# Antibody mutations against an Actinomycetota protein

The target is an unannotated protein from an Actinomycetota bacterium, possibly a single domain of it.

Target sequence: MNADLVAAAIGGALRADSVIFLTDVDGIYRKWPDKSSIIDEISVEDLKSIENSFTDGMIPKVKAAINAIDSGAFSVRITNGTKLDAVLDALDNRGGTVVVA

Starting antibody Fv, with heavy (H:) and light (L:) chains each numbered sequentially: VH: EVQLQESGPSLVKPSQTLSLTCSVTGDSITYHTWSWIRKFPGNKLEYMGYIYPSGSTNYHPSLKSRISITRDTSKNQYYLQLNSVTTEDTATYYCARTGGDYWGQGTSVTVSS VL: DIVLTQSPATLSVTPGDSVSLSCRASQSVGGYLHWYQQKSHESPRLLIKYASTLMSGIPSRFSGSGSGTDFTLSINSVETEDFGMYFCQQTKNKPKTFGGGTKLEIK

The two are predicted to dock like this:
Amino acid sequence: MNADLVAAAIGGALRADSVIFLTDVDGIYRKWPDKSSIIDEISVEDLKSIENSFTDGMIPKVKAAINAIDSGAFSVRITNGTKLDAVLDALDNRGGTVVVA
Amino acid sequence: EVQLQESGPSLVKPSQTLSLTCSVTGDSITYHTWSWIRKFPGNKLEYMGYIYPSGSTNYHPSLKSRISITRDTSKNQYYLQLNSVTTEDTATYYCARTGGDYWGQGTSVTVSS
Amino acid sequence: DIVLTQSPATLSVTPGDSVSLSCRASQSVGGYLHWYQQKSHESPRLLIKYASTLMSGIPSRFSGSGSGTDFTLSINSVETEDFGMYFCQQTKNKPKTFGGGTKLEIK
């Protein structure tokens, strides 16, 4: 399995409109690899407006987040699926990048 | 360690423009969304608006005719401008990172003749 | 605008009491409801995000519950440092709005 992006959709009765994408990065970086550049929260409208500023490995993650919102999710959280702590944090609505409608 | 600090006048006369600066250290202002929030006498909080990483803004509808939020990325500062103030704009003004995890200490502004 | 109605407006308690603060939204905000504490002469402090997610460094005596329109902040065994204002905030709809606050004070 050699994907730039590994995604998992997680919904619940209380948060059925929320999606978690498990990827190979800790979130969406404005400036790779500067960890302080990881976006904490952004609207889908603003993410679309800066979409062309992303490069290489961030492009697929940005496009996947936008597509999920356009397809009906209210929020998408992007986090690192290779780190157990990050996965557990995401299930508890922590960490990564959250994109909101 | 992200730190935010508000600066600006503590007294502004009615009909003038209130201008405040938020200085940010420990983070680049182009990486996140940044907010202005105010607390009125009587402890009512109002989310005034925010500036996105792109530089675009979102304003509270009641303020959009007289509010402007801008930034200077070279100084790592962002700004509040509120035109045509009245005594009803008397409040403590806070800058904050939009997720709510980092706040400035607040600056008290009185609008009075 | 989504109106958040907090009750009670003032809650007078003795340290050691357990309390619940209510926040009710004028329309559903899903789980996008957050709780702040503000002590005198301090900036607001985020306690709970997304109705129930306790922020790092916040004592476990704080908890949040609810979804949709009815939300509760609970403090199990109030300590003297907990007195102050508590605000709920919703971020489901623009503009983002705060509740009117509940003052937690010593009896």

All structures and binding outcomes here are computed predictions, not laboratory measurements.

## The light chain and CDR-H3

What does L:K49N/L:Y50V, where the framework meets CDR-L2, do to the starting design?

Result: Predicted affinity falls. L:K49 formed a salt bridge with target E41, and L:Y50 packed against target N93. The variant cannot be placed reliably, and either the lost charge or the lost ring could be responsible. The starting design remains the template, the best design so far, on which each variant is built.

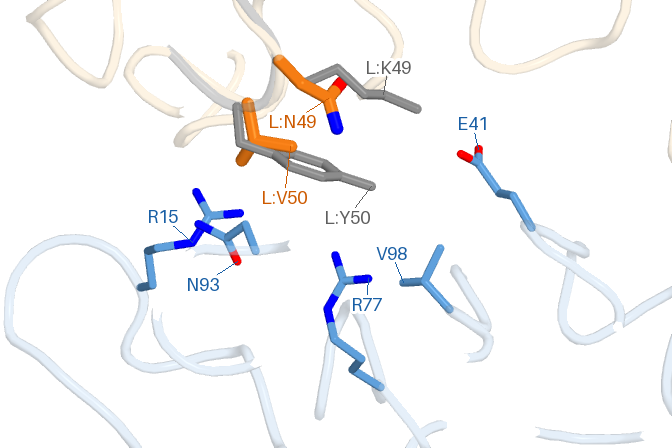
L:K49N/L:Y50V overlaid on the template's pose near target E41 and N93, with old side chains gray, new ones orange and target residues blue. Each close-up shows one of several predicted models, with close polar atoms joined by dashes; the text goes by what most predictions agree on, which may be fewer bonds.

How does H:T98Y/H:G99S in CDR-H3 fare?

Result: Predicted affinity rises. H:T98 had no consistent contact, whereas tyrosine packs against target E41. H:G99 only grazed target D40, whereas serine hydrogen-bonds to it. H:H32 and H:R97 also gain contacts with D40. Better engagement of this acidic pair probably explains the gain, though neither mutation is isolated. Both enter the template.

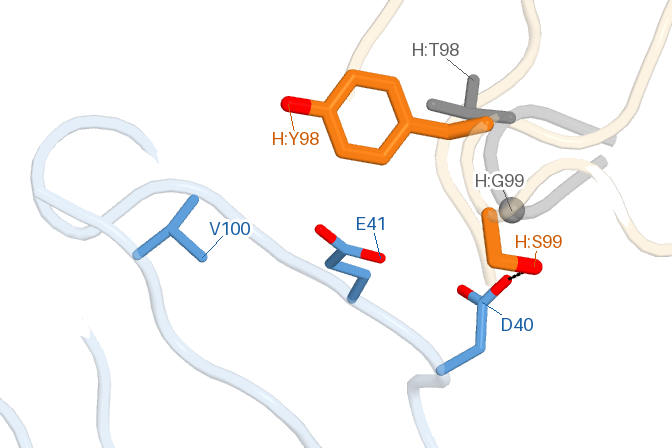
H:T98Y/H:G99S beside target D40, E41 and V100.

## CDR-H1, CDR-H2 and the light-chain loops

What happens with H:P53S/L:Y50F, in CDR-H2 and CDR-L2?

Result: Predicted affinity is much lower. H:P53 packed against target I42, a nonpolar contact that serine may suit poorly. Phenylalanine keeps the ring that lay against target N93 but lacks the hydroxyl. With no dependable pose, the two effects cannot be separated, and the template stands.

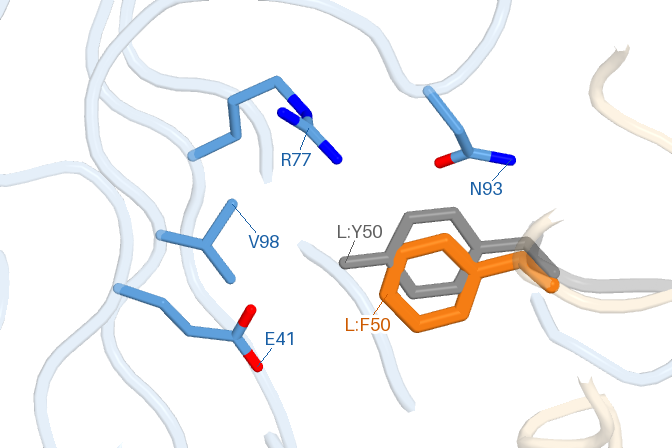
L:Y50F overlaid on the template's pose near target E41, R77, N93 and V98.

What about L:G31F/L:Y50M, in CDR-L1 and CDR-L2?

Result: Predicted affinity drops sharply, and both mutations are discarded. L:G31 had no regular target contact. The variant adds bulk there and swaps the ring beside target N93 for a flexible chain. Its pose is too uncertain to show which matters.

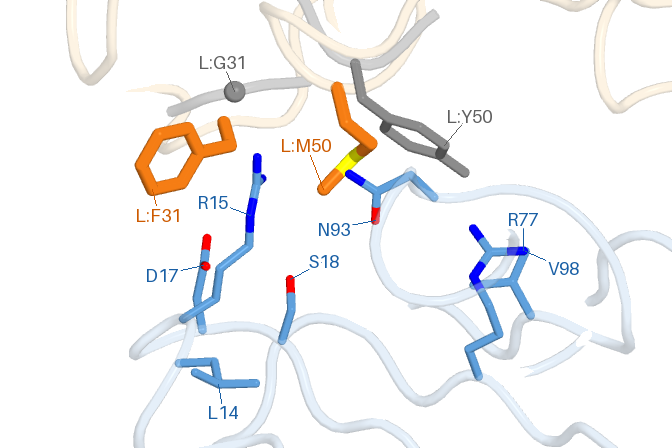
L:G31F/L:Y50M near target R15, D17 and N93.

How does H:H32R/H:P53L, in CDR-H1 and CDR-H2, compare?

Result: Predicted affinity is much higher. Where proline packed only against target I42, leucine reaches I39, I42 and I50, and its backbone hydrogen-bonds to target D46. Unlike proline, it has a backbone NH to donate. Arginine keeps the histidine's hydrogen bonds to the backbone of target S36 and I38 but loses its contacts with I39 and D40.

Covering the isoleucine patch is a plausible source of the gain, although arginine may contribute. The pair becomes part of the template.

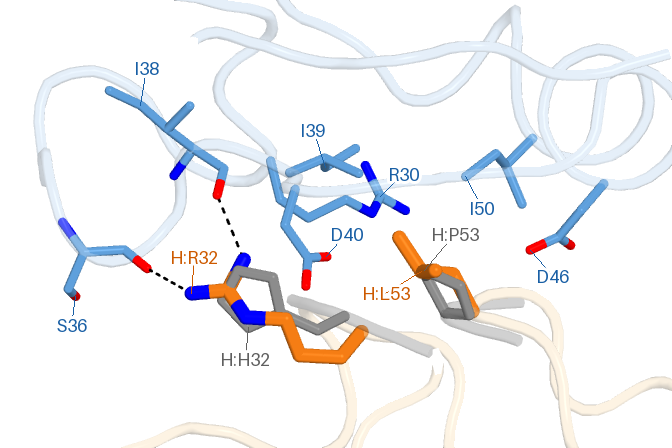
H:H32R/H:P53L among target S36, I38, I39, D40, D46 and I50.

What follows from H:L53N/L:G31Q, in CDR-H2 and CDR-L1?

Result: Predicted affinity falls steeply, and no reliable pose emerges. Asparagine is close to leucine in size but polar, so it probably suits the target's isoleucines poorly. Glutamine replaces a glycine with no steady contact, and its share of the loss is unknown. Neither is kept.

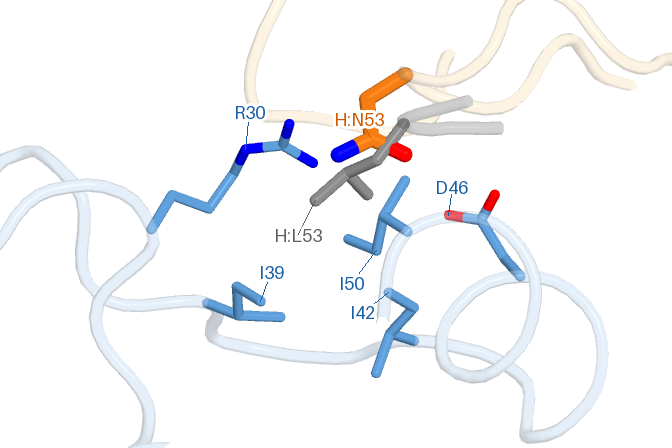
H:L53N near target I39, I42, D46 and I50.

## Around target F74, R94 and D40

Does L:Y32S/L:L54Q, in CDR-L1 and CDR-L2, change the prediction?

Result: Predicted affinity is lower, so the template holds. L:Y32 packed against target F74 and S75 and hydrogen-bonded to S75, while the shorter serine keeps only the F74 contact. L:Q54 preserves the leucine's backbone hydrogen bond to target R94. This points toward the tyrosine's loss, though contacts around target D46 also shift.

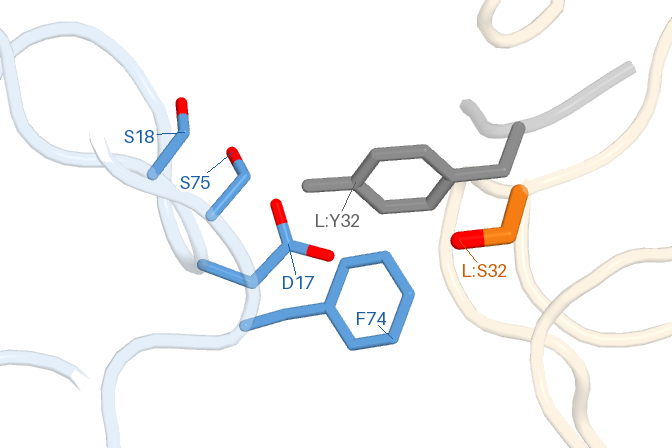
L:Y32S beside target D17, S18, F74 and S75.

What is the effect of H:R97Q/L:L54E, in CDR-H3 and CDR-L2?

Result: Predicted affinity declines. The salt bridge from H:R97 to target D40 becomes a hydrogen bond from neutral glutamine. The positive charge may matter because the binder's own H:D101 lies close to D40. L:E54 retains the backbone bond to target R94 without adding a salt bridge. Both mutations are dropped.

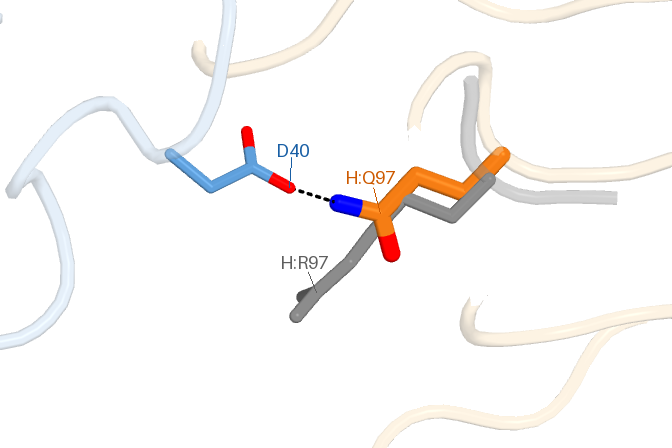
H:R97Q beside target D40.

## The target's D46 helix and R15 loop

What does H:Y52G alone do in CDR-H2?

Result: Predicted affinity rises. Tyrosine packed against target E45 and D46 and hydrogen-bonded to E45, while glycine merely brushes D46. However, H:L53 now packs against target R30, and H:S56 regains a hydrogen bond to D46 that was lost with H:H32R/H:P53L. Less bulk or more backbone freedom may let the loop settle against the helix. The template takes the glycine.

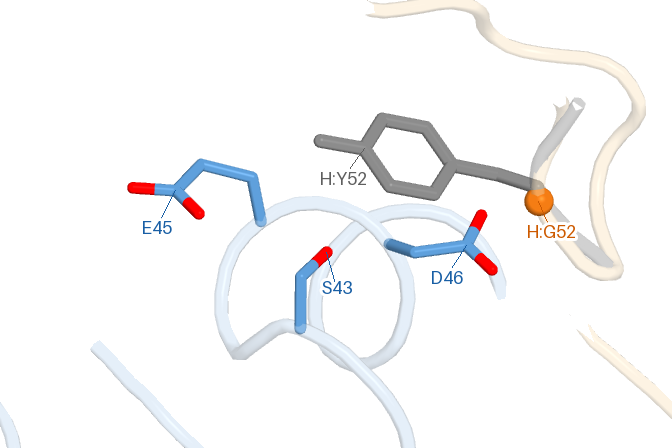
H:Y52G near target S43, E45 and D46.

How does H:T33Y/L:Y50H, in CDR-H1 and CDR-L2, perform?

Result: Predicted affinity is far lower, the pose is uncertain, and the template is unchanged. H:T33 lightly touched target E41 and D46, where tyrosine might be crowded. L:Y50 packed against target R15 and N93, which histidine may cover less well. Replacing L:Y50 has repeatedly coincided with an unreliable pose, but always alongside another mutation.

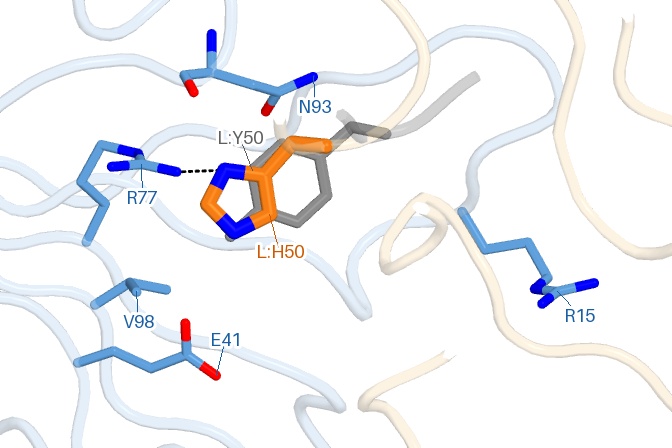
L:Y50H near target R15, E41 and N93.

What does L:G31A do in CDR-L1?

Result: Predicted affinity is about the same, and alanine is not adopted. Glycine grazed target R15, while alanine makes no steady contact. The salt bridge from L:K92 to target D17 also disappears, which suggests it contributes little here.

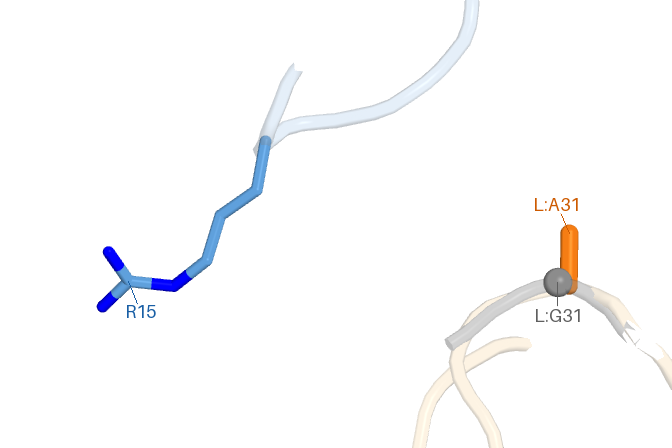
L:G31A near target R15.

What happens with H:S54V in CDR-H2?

Result: Predicted affinity falls. Serine hydrogen-bonded to target D46 and S49, with a backbone bond to D46 as well. Valine loses these and packs against target I50, while H:L53 loses its own I50 contact. The trade apparently sacrifices polar bonds for packing that leucine already supplied. Serine stays.

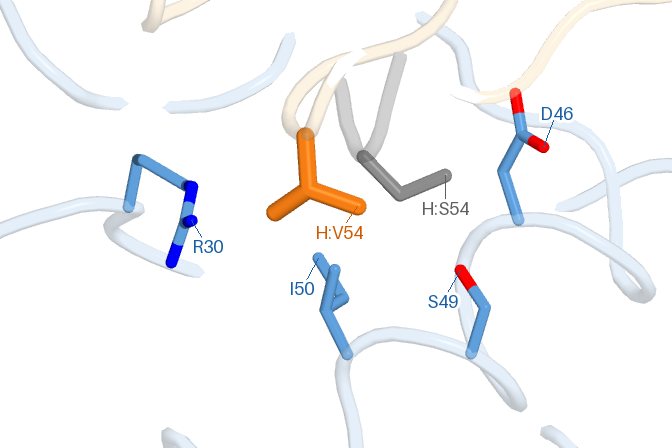
H:S54V among target R30, D46, S49 and I50.

And L:G31Y, in CDR-L1?

Result: Predicted affinity holds roughly level, so the template keeps glycine. Tyrosine packs against target R15, which glycine hardly touched, but brings no evident benefit. This tolerance of both small and large residues suggests that the earlier losses with L:G31F and L:G31Q owed more to their partner mutations, albeit on different templates.

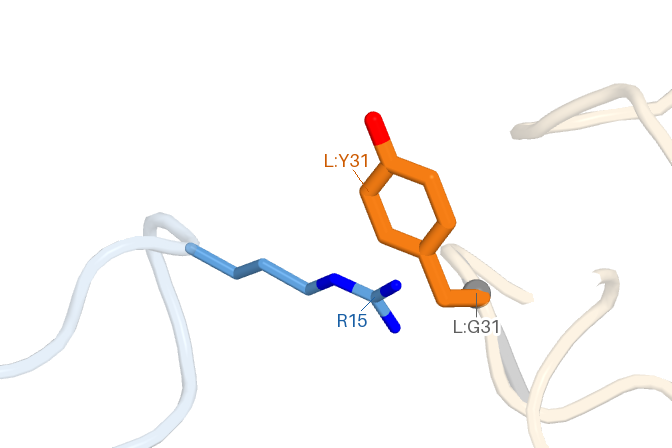
L:G31Y beside target R15.

How does H:T30S/H:G52D, in CDR-H1 and CDR-H2, fare?

Result: Predicted affinity is lower. Serine, like threonine, only skims target R30. Aspartate presses a negative charge against target D46, which glycine scarcely touched, and H:S56 loses its hydrogen bond there. Repulsion and crowding are the likely causes, and neither mutation is retained.

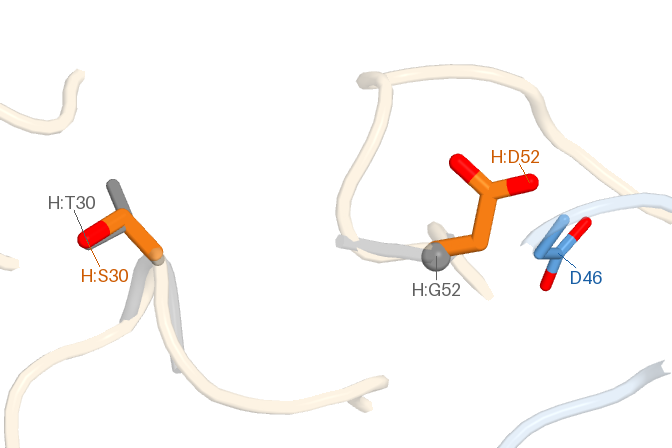
H:T30S/H:G52D with target D46.

What comes of H:R32H/H:S54F, in CDR-H1 and CDR-H2?

Result: Predicted affinity falls a long way, and the template stands. Histidine hydrogen-bonds to target D40 in place of arginine's bonds to the backbone of S36 and I38. Phenylalanine packs against target R30, I50 and S53 but forfeits serine's hydrogen bonds, and H:L53 loses its backbone bond to target D46. This echoes H:S54V, though the loss of arginine may also contribute.

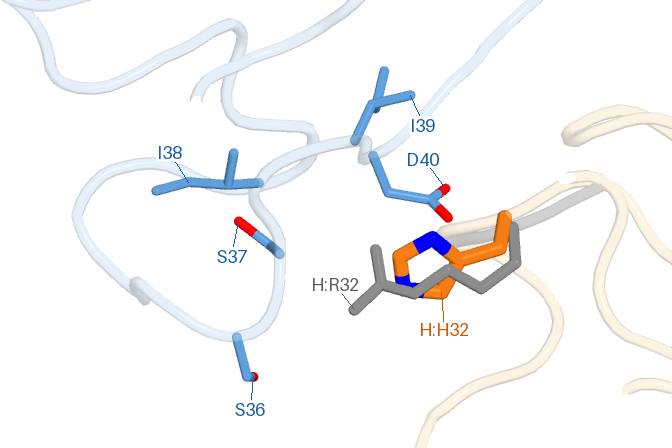
H:R32H beside target S36, S37, I38, I39 and D40.

## The interface as a whole

The best design carries H:H32R/H:Y52G/H:P53L/H:T98Y/H:G99S, with the light chain unchanged. Its modelled interface is confident, and its predicted affinity is much higher than the starting design's.

Final sequence: VH: EVQLQESGPSLVKPSQTLSLTCSVTGDSITYRTWSWIRKFPGNKLEYMGYIGLSGSTNYHPSLKSRISITRDTSKNQYYLQLNSVTTEDTATYYCARYSGDYWGQGTSVTVSS VL: DIVLTQSPATLSVTPGDSVSLSCRASQSVGGYLHWYQQKSHESPRLLIKYASTLMSGIPSRFSGSGSGTDFTLSINSVETEDFGMYFCQQTKNKPKTFGGGTKLEIK

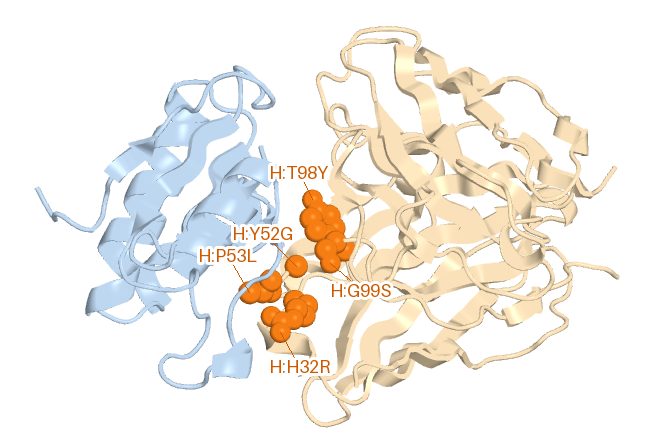
The final complex, with the target pale blue, the binder pale orange and side chains that differ from the start as orange spheres.

At the target's D46 helix, the predictions favor a hydrophobic side chain, H:L53, covering I39, I42 and I50. They also favor small hydroxyl residues, H:S54 and H:S56, hydrogen-bonding to D46, and glycine at H:52.

Along target S36 to E41, they favor hydrogen-bond donors and positive charge: H:R32 for the exposed backbone, H:R97 and H:S99 for D40, and L:K49 for E41, with H:Y98 packing alongside. The light-chain tyrosines appear worth keeping, L:Y32 against target F74 and S75 and L:Y50 against R15 and N93. Apart from H:52 and H:54, these preferences rest on paired mutations or modelled contacts. L:31 seems largely indifferent.

The predictions discourage polar residues at H:53, hydrophobic ones at H:54, tyrosine or negative charge at H:52, and removing the positive charges that face target D40 and E41.